# A nanobody against a YhbY family RNA-binding protein

The target is a YhbY family RNA-binding protein from Erysipelothrix, possibly a single domain of it.

Target sequence: MLSNADKKKLRSIAHEEKAIVQIGKNGITDTVLESFENALLAHNLVKINLLKSAPVTTDDVAQVLVDQFSVDVISNVGRVLIVYRYNKEGRIII

Starting nanobody, numbered sequentially rather than by an antibody scheme: QVQLVESGGGSVQAGGSLRLSCAASGYTENILAMAWFRQAPGKGDERVAVIYIKRGTTNYADSVKGRFTISQDNAKNTVYLQMNSLKPEDTALYYCASLSYSKGSGNGLNWGQGTQVTVSS

Structure prediction before any mutation:
């Protein structure tokens, strides 16, 4: 479980990250989940954008990702989610 | 496509209990979450409970916390809503929804037709 200090540090790191997964009008698709998993494996900190056309909320997506991939939600502001999964061999060790 | 059929609605006195069921069929292996909504006369739709299928995490509306419990029976592709300590303001059409990951043109949302719950004082 991440502390508030850990989350603050991760949000700072995420500001510079480019690993973005987008969710649009088709919602959570097989392609979205595959892109997310690939990004999570490559960069254990992942930024997700929801377009205005998305049929789901950031809260819905966050809970699906927690349920499916055991991630920690670092930020959920506007249409942007940032999630993290500890990986001993990952690029970002907290 | 997922088809959803609700059952278990009816009339009950205040303080009573009911258990609703929502049976899913079709492409059920793609379901990520299932939820119960309600629509009371003169009010908009309210999501009262949601369950995320893989780990069973749940969330509830403040209006029903402590009184309603959502649960799943994955062997039957069914979710339940146990409603205890019912109040007249719980009177509504209750319907279930599913969120699936999709392929192609759909958006992954499916809706049932609903089952009426009436709570008399």

All structures and effects described here are predictions from a model, and none has been checked by experiment.

## CDR3 and the target's loops

The first mutant combines L99H and L109I in CDR3, and it ranks far lower than the starting design. Binder L99 rests against target V56, while L109 grazes target P55. The mutant has no reliable docked structure. Polar histidine may be a poor partner for valine, although the altered branching at 109 could also matter. The starting design remains the template, the best design so far, on which each mutant is built.

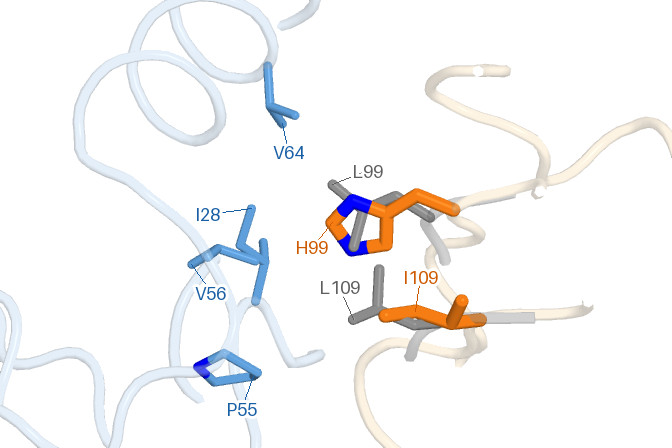
L99H and L109I, with old side chains in gray, new ones in orange, and target I28, P55, V56 and V64 in blue. Dashes in these pictures mark polar contacts in a single prediction; the text goes by what most predictions agree on, which may be fewer bonds.

With Y101I and S102A, also in CDR3, predicted affinity rises sharply. Isoleucine keeps the tyrosine's packing on target T29, D30 and L33 but leaves I28. Alanine retains the backbone-to-backbone hydrogen bond with target I28, giving up the serine's bonds to the backbones of N26 and D30. Lost contacts do not explain a gain, but the more compact, nonpolar pair may sit more comfortably where the target's loop enters a helix. Both edits join the template.

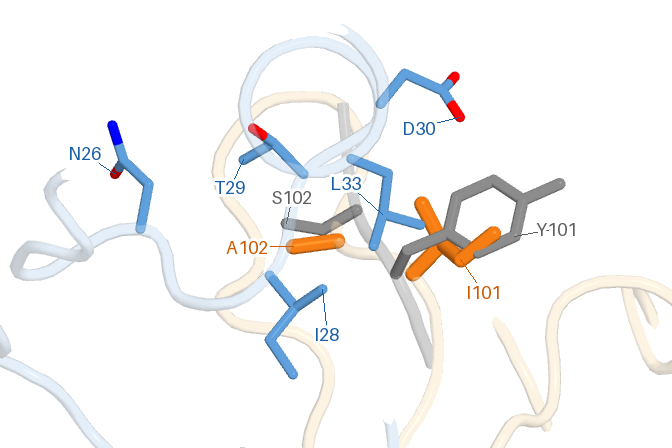
Y101I and S102A beside target N26, I28, T29, D30 and L33.

The CDR3 pair K103R and G108S has a strongly negative predicted effect. Arginine preserves the lysine's salt bridge with target D30, and serine, unlike the glycine, hydrogen-bonds to the backbone of target I28. However, binder L99 comes away from target V56, and N107 and L109 from P55. The new bond may come at the price of a reshaped CDR3.

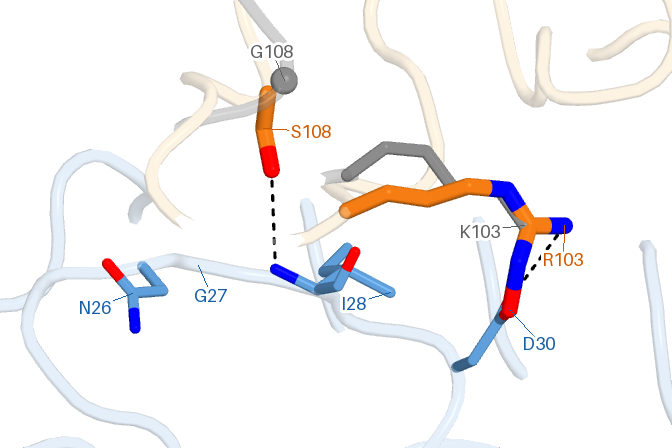
K103R and G108S near target N26, G27, I28 and D30.

## CDR2 and the helix from D59 to Q68

Pairing K54I in CDR2 with G108S gives a mutant far inferior by the score. Isoleucine packs on target D67 and Q68, but the backbone hydrogen bond from 54 to D67 disappears. Binder Y52 shifts from target V64 and D67 toward D60, L32 leaves target Q68, and S108 bonds to the backbones of target N26 and I28. G108S has now appeared in two poor mutants, which suggests, without proving, that CDR3 needs the freedom of glycine there.

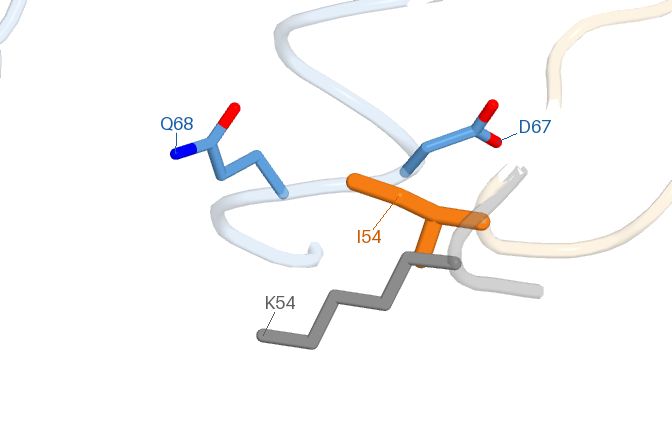
K54I next to target D67 and Q68.

R55S in CDR2, together with L99G, leaves the nanobody much less likely to bind, by the model. Binder R55 lies against target D67 and hydrogen-bonds to it and to S70, and L99 covers target V56. No convincing complex forms after the change. Glycine removes the hydrophobic side chain at 99, a plausible cost that cannot be separated from the edit at 55.

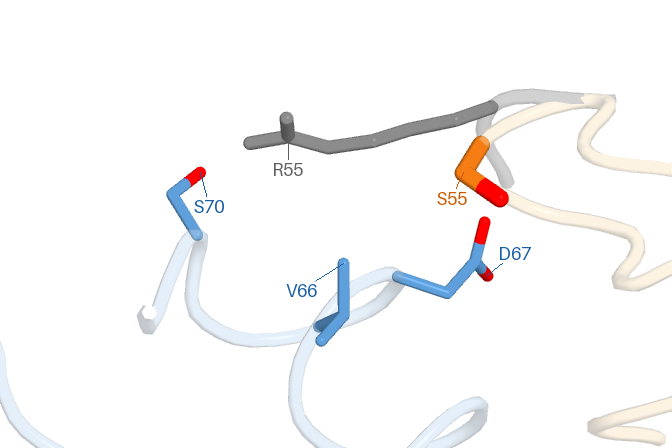
R55S laid onto the template's pose, with target V66, D67 and S70.

A mutant carrying Y52K in CDR2 and A102E ranks far lower. The binder's tyrosine lies across target Q63, V64 and D67, and A102 pairs its backbone with target I28. The model cannot place this mutant with confidence. Lysine might seem to suit an acidic helix, but it lacks the ring's flat face, and glutamate brings negative charge near target D30.

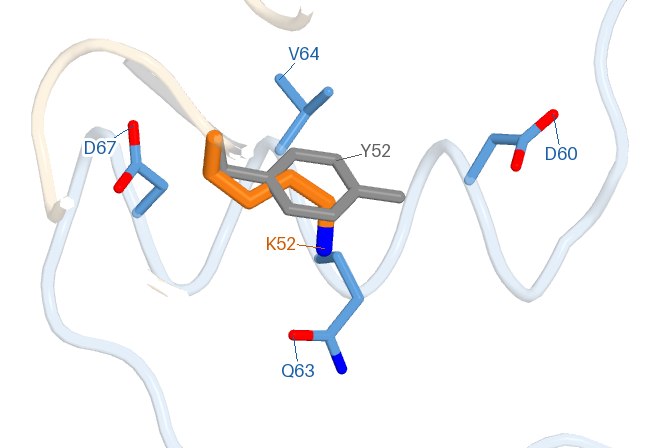
Y52K laid onto the template's pose, with target D60, Q63, V64 and D67.

Predicted affinity falls steeply with Y52R and L99V. The ring on the target's helix gives way to another long cation, and the side chain touching target V56 becomes shorter. Again the docking is uncertain, hinting that positive charge is no substitute for tyrosine at 52, though valine may also lack the reach needed at 99.

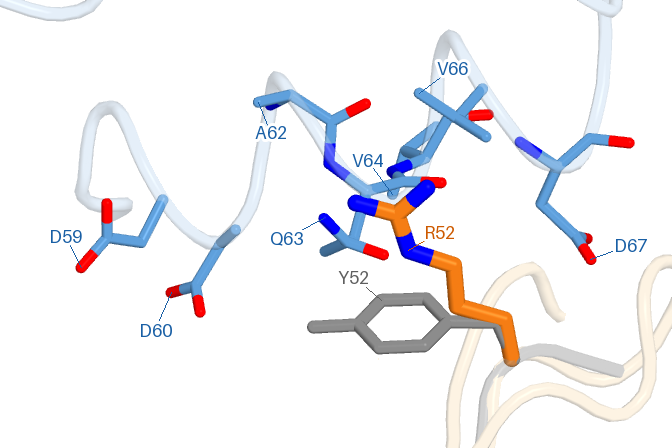
Y52R laid onto the template's pose, with target residues including D60, Q63, V64 and D67.

R55G with L99I is superior by the score. Glycine surrenders the arginine's hydrogen bonds to target D67 and S70 and only brushes D67, while residue 99 moves its packing from target V56 to D60. Binder Y52 leaves target V64 and D67 to pack on D60 and hydrogen-bond to it; K54 packs on target D67, and L32 leaves target Q68. The arginine's bonds are evidently dispensable in this pairing, perhaps because a more flexible CDR2 settles better on the helix. Both edits are carried forward.

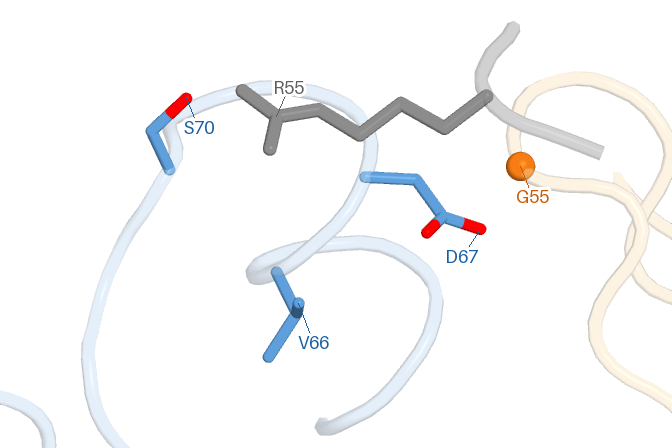
R55G beside target V66, D67 and S70.

## The surface around I28, L33 and P55

L32F in CDR1 and L109F leave predicted affinity essentially unchanged. F32 keeps the leucine's contacts with target I28 and V64 and adds D60, while F109 extends from target P55 to V56. Binder I101 gains target I28 and V64, and framework R47 bonds to target T57. Meanwhile, the binder's own T57 loses its packing on target Q63, and I99 leaves target D60. Both sites seem to have room for a ring, with gains and losses cancelling. The template keeps its leucines.

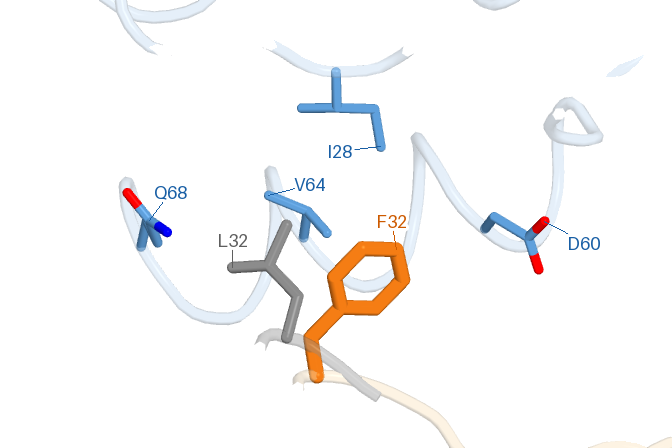
L32F among target I28, D60, V64 and Q68.

The predicted effect of I101G with A102L is strongly negative. Glycine removes the side chain that covers target T29, D30 and L33, and leucine adds bulk where the binder's backbone meets target I28. No dependable structure results; a gap at one position and crowding at the next are both plausible causes.

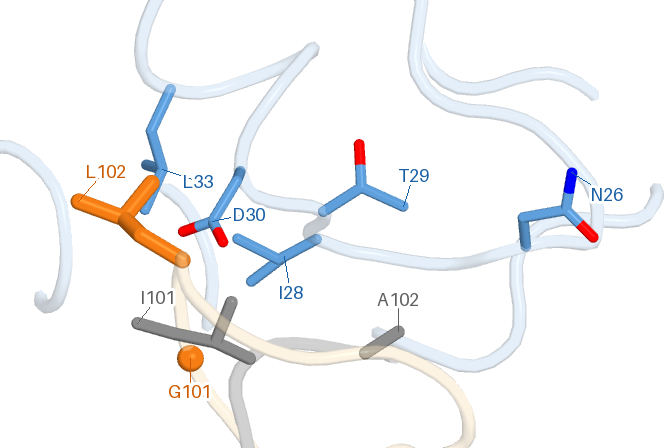
I101G and A102L laid onto the template's pose, with target N26, I28, T29, D30 and L33.

The mutant with K54N and I101W ranks far below the template. Asparagine replaces the lysine lying against acidic target D67, and tryptophan takes the isoleucine's place on target T29, D30 and L33. The binding mode becomes uncertain. The large indole may not fit, and losing the positive charge may add to the cost.

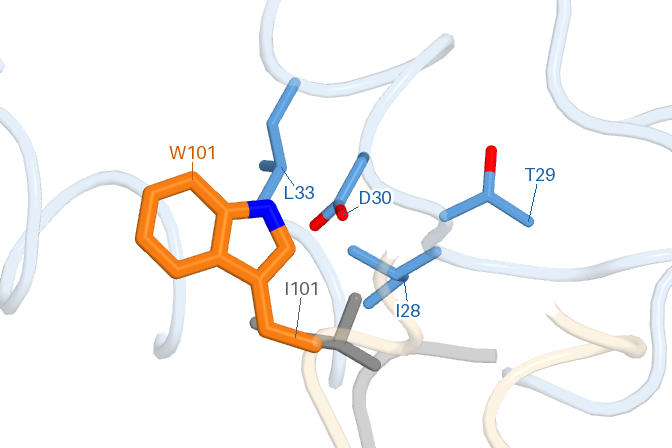
I101W beside target I28, T29, D30 and L33.

L32H and G55D make binding far less likely, by the model, which settles on no clear arrangement. Binder L32 touches target I28 and V64, a nonpolar patch that probably suits histidine less than leucine or phenylalanine. Aspartate at 55, where glycine skims target D67, could also set two negative charges against each other.

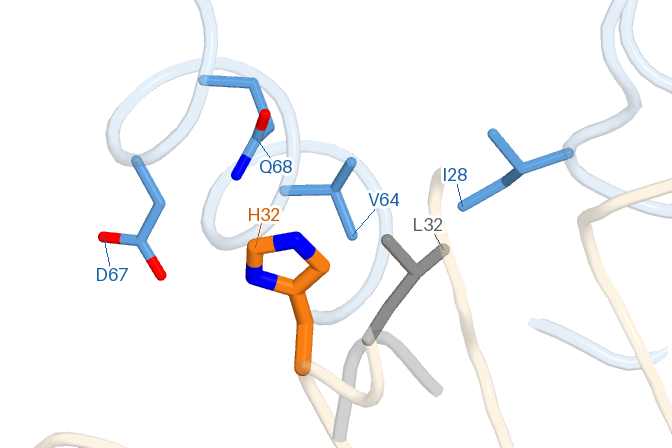
L32H near target I28, V64, D67 and Q68.

With I101Y and N107Y in CDR3, predicted affinity drops heavily. Binder I101 covers target T29, D30 and L33, and N107 fits against target N26 and P55; the mutant has no trustworthy pose. Tyrosine at 101 did dock in the starting design, so suspicion falls partly on the added bulk at 107, although the surrounding residues have changed since then.

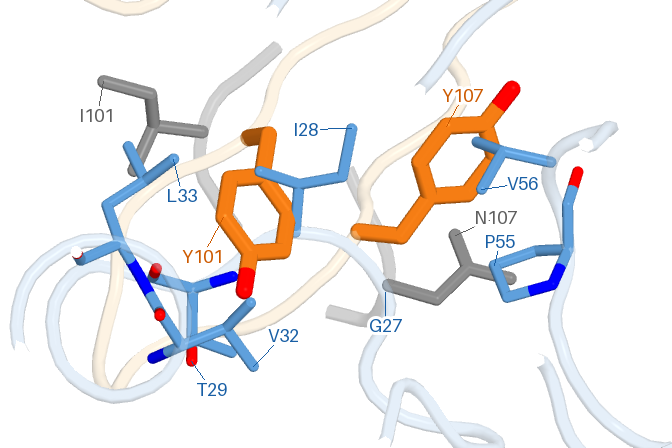
I101Y and N107Y laid onto the template's pose, with target residues including I28, T29, L33 and P55.

## Polar contacts along the helix and the end of CDR3

Y52F combined with N107G is far inferior by the score. Phenylalanine keeps the ring that packs on target D60 and Q63 but lacks the hydroxyl for hydrogen-bonding to D60. Glycine removes the side chain touching target N26 and P55. The complex is no longer well defined, and either loss could be responsible.

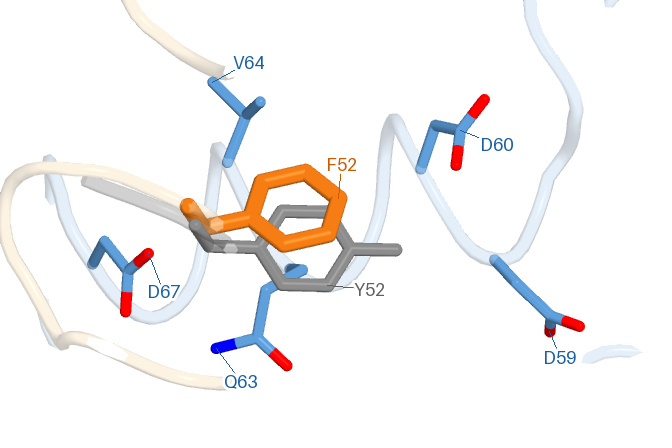
Y52F beside target D59, D60, Q63, V64 and D67.

K54F, with G106I in CDR3, ranks lower. Phenylalanine keeps the lysine's contact with target D67 and adds Q68, and binder I99 picks up target V56. Residue 106 only grazes target N26, before and after. The contacts do not explain the decline, though lysine's charge may be worth more beside an aspartate than extra packing.

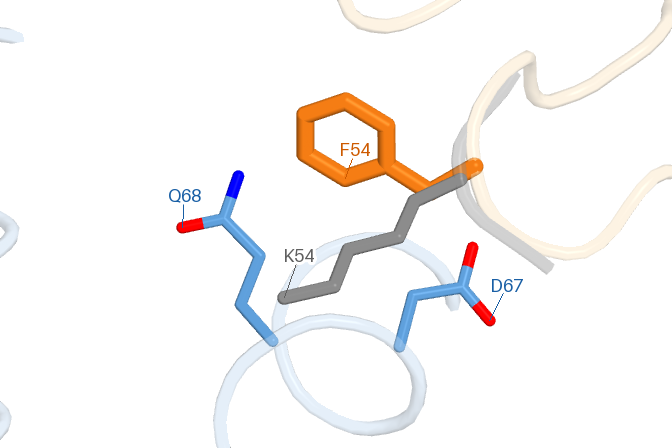
K54F against target D67 and Q68.

Predicted affinity falls a long way with T57K in CDR2 and L109G. Lysine still touches target Q63 but loses the threonine's hydrogen bond to it. Glycine gives up target P55, and binder N107 also lifts off P55 and N26. Binder A102 gains a backbone bond with target D30, which does not compensate. L109 may help hold this stretch of CDR3 in place.

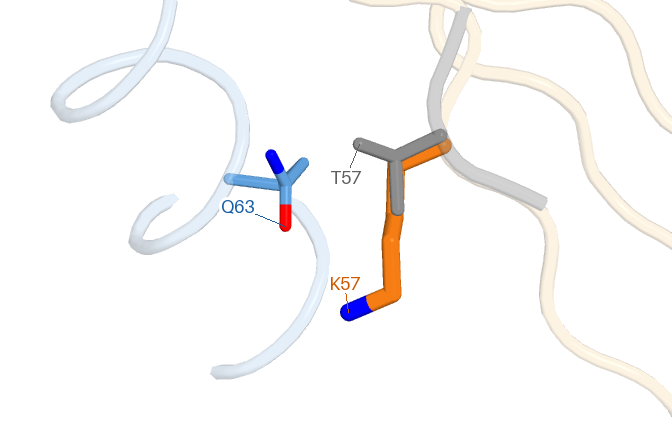
T57K next to target Q63.

## Side-chain size at the helices and loops

Y52N together with L109V has a large negative predicted effect. Asparagine can form hydrogen bonds, but it is probably too short to reproduce the tyrosine's bond to target D60 and its packing on D60 and Q63. Valine shortens the side chain resting on target P55. The model finds no firm placement for the mutant.

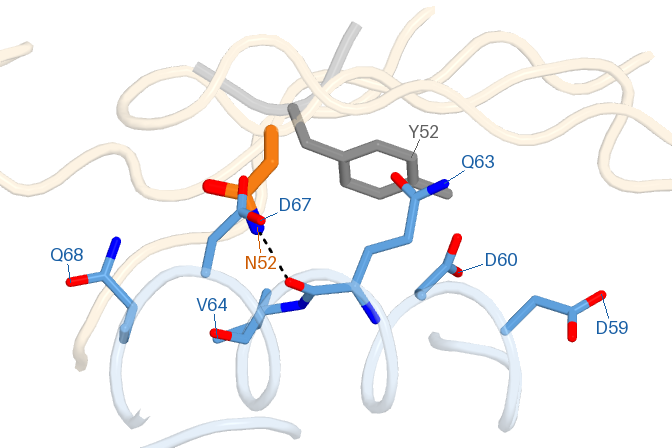
Y52N with target residues including D60, Q63, V64 and D67.

The L32G and A102G mutant is much less likely to bind, by the model, and its pose is unresolved. Removing binder L32 would uncover target I28 and V64. Glycine at 102 can still make a backbone bond to target I28 in principle, but its flexibility may make that bond harder to hold.

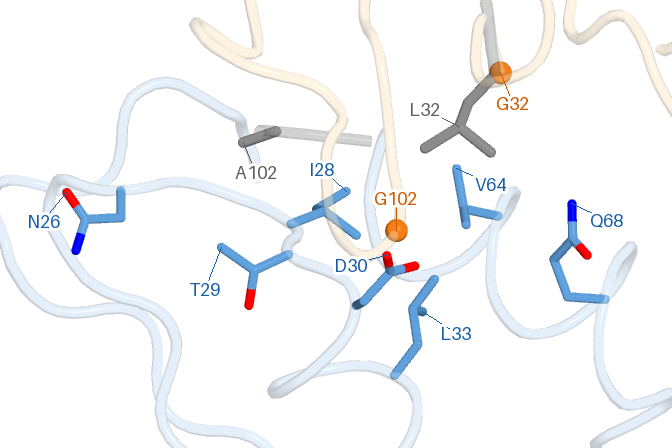
L32G and A102G laid onto the template's pose, with target residues including I28, D30, V64 and Q68.

Y52S with I101A ranks far lower. Serine offers a hydroxyl without the ring that carries it to target D60, and alanine offers little of the isoleucine's surface to target T29, D30 and L33. No credible complex emerges, probably because packing is thinned on both target helices at once.

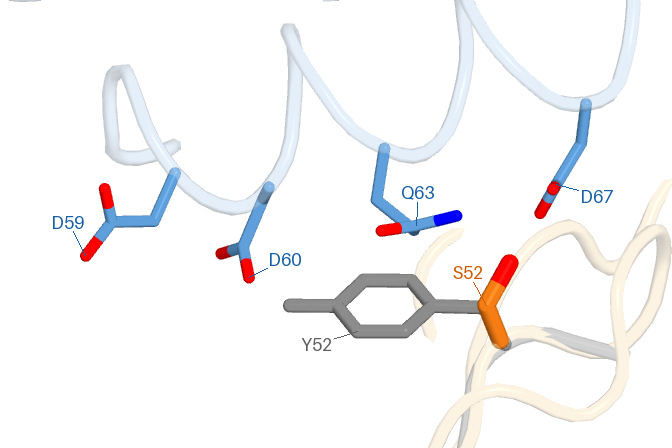
Y52S laid onto the template's pose, with target D59, D60, Q63 and D67.

## What the target wants from a binder

The best design overall carries R55G, L99I, Y101I and S102A. It ranks far higher than the starting nanobody, and its interface is predicted with confidence.

Final sequence: QVQLVESGGGSVQAGGSLRLSCAASGYTENILAMAWFRQAPGKGDERVAVIYIKGGTTNYADSVKGRFTISQDNAKNTVYLQMNSLKPEDTALYYCASISIAKGSGNGLNWGQGTQVTVSS

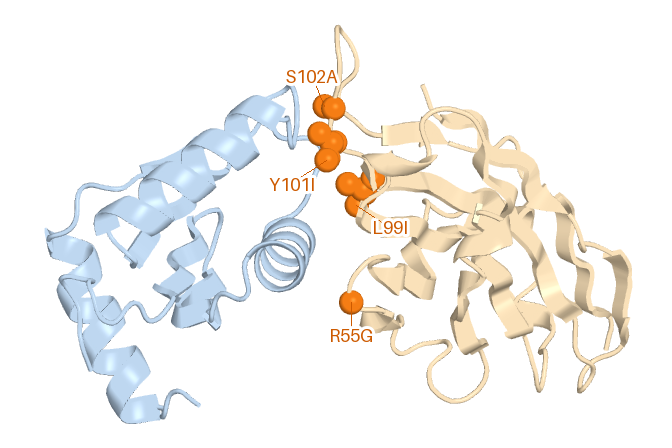
The final complex, with the target in pale blue, the binder in pale orange and the side chains that differ from the start as orange spheres.

Because the edits came in pairs, preferences at single positions are inferences. Along the target's acidic helix, the predictions favor tyrosine at binder position 52, packing on D60 and Q63 and hydrogen-bonding to D60; every mutant replacing it ranks far lower. Around it, binder R47 forms a salt bridge with target D60, I99 packs on the same residue, T57 bonds to target Q63, and K54 lies against target D67. Position 55 can do without a side chain.

For target I28 and V64, the predictions favor leucine or phenylalanine at binder position 32. In CDR3, they favor a medium-sized aliphatic residue at 101 over target T29, D30 and L33, alanine at 102 with its backbone bonded to target I28, and lysine at 103 for target D30. Binder N107 and leucine or phenylalanine at 109 cover target P55, with glycine retained at 108.

The changes to avoid, by the model, are stripping the side chains at 32, 99, 101 or 109, putting histidine on the nonpolar patches, crowding 101, 102 or 107, and placing acidic residues near target D30 or D67. Extra contacts alone do not raise predicted affinity: this target appears to reward side chains that fit while leaving the neighboring contacts well seated.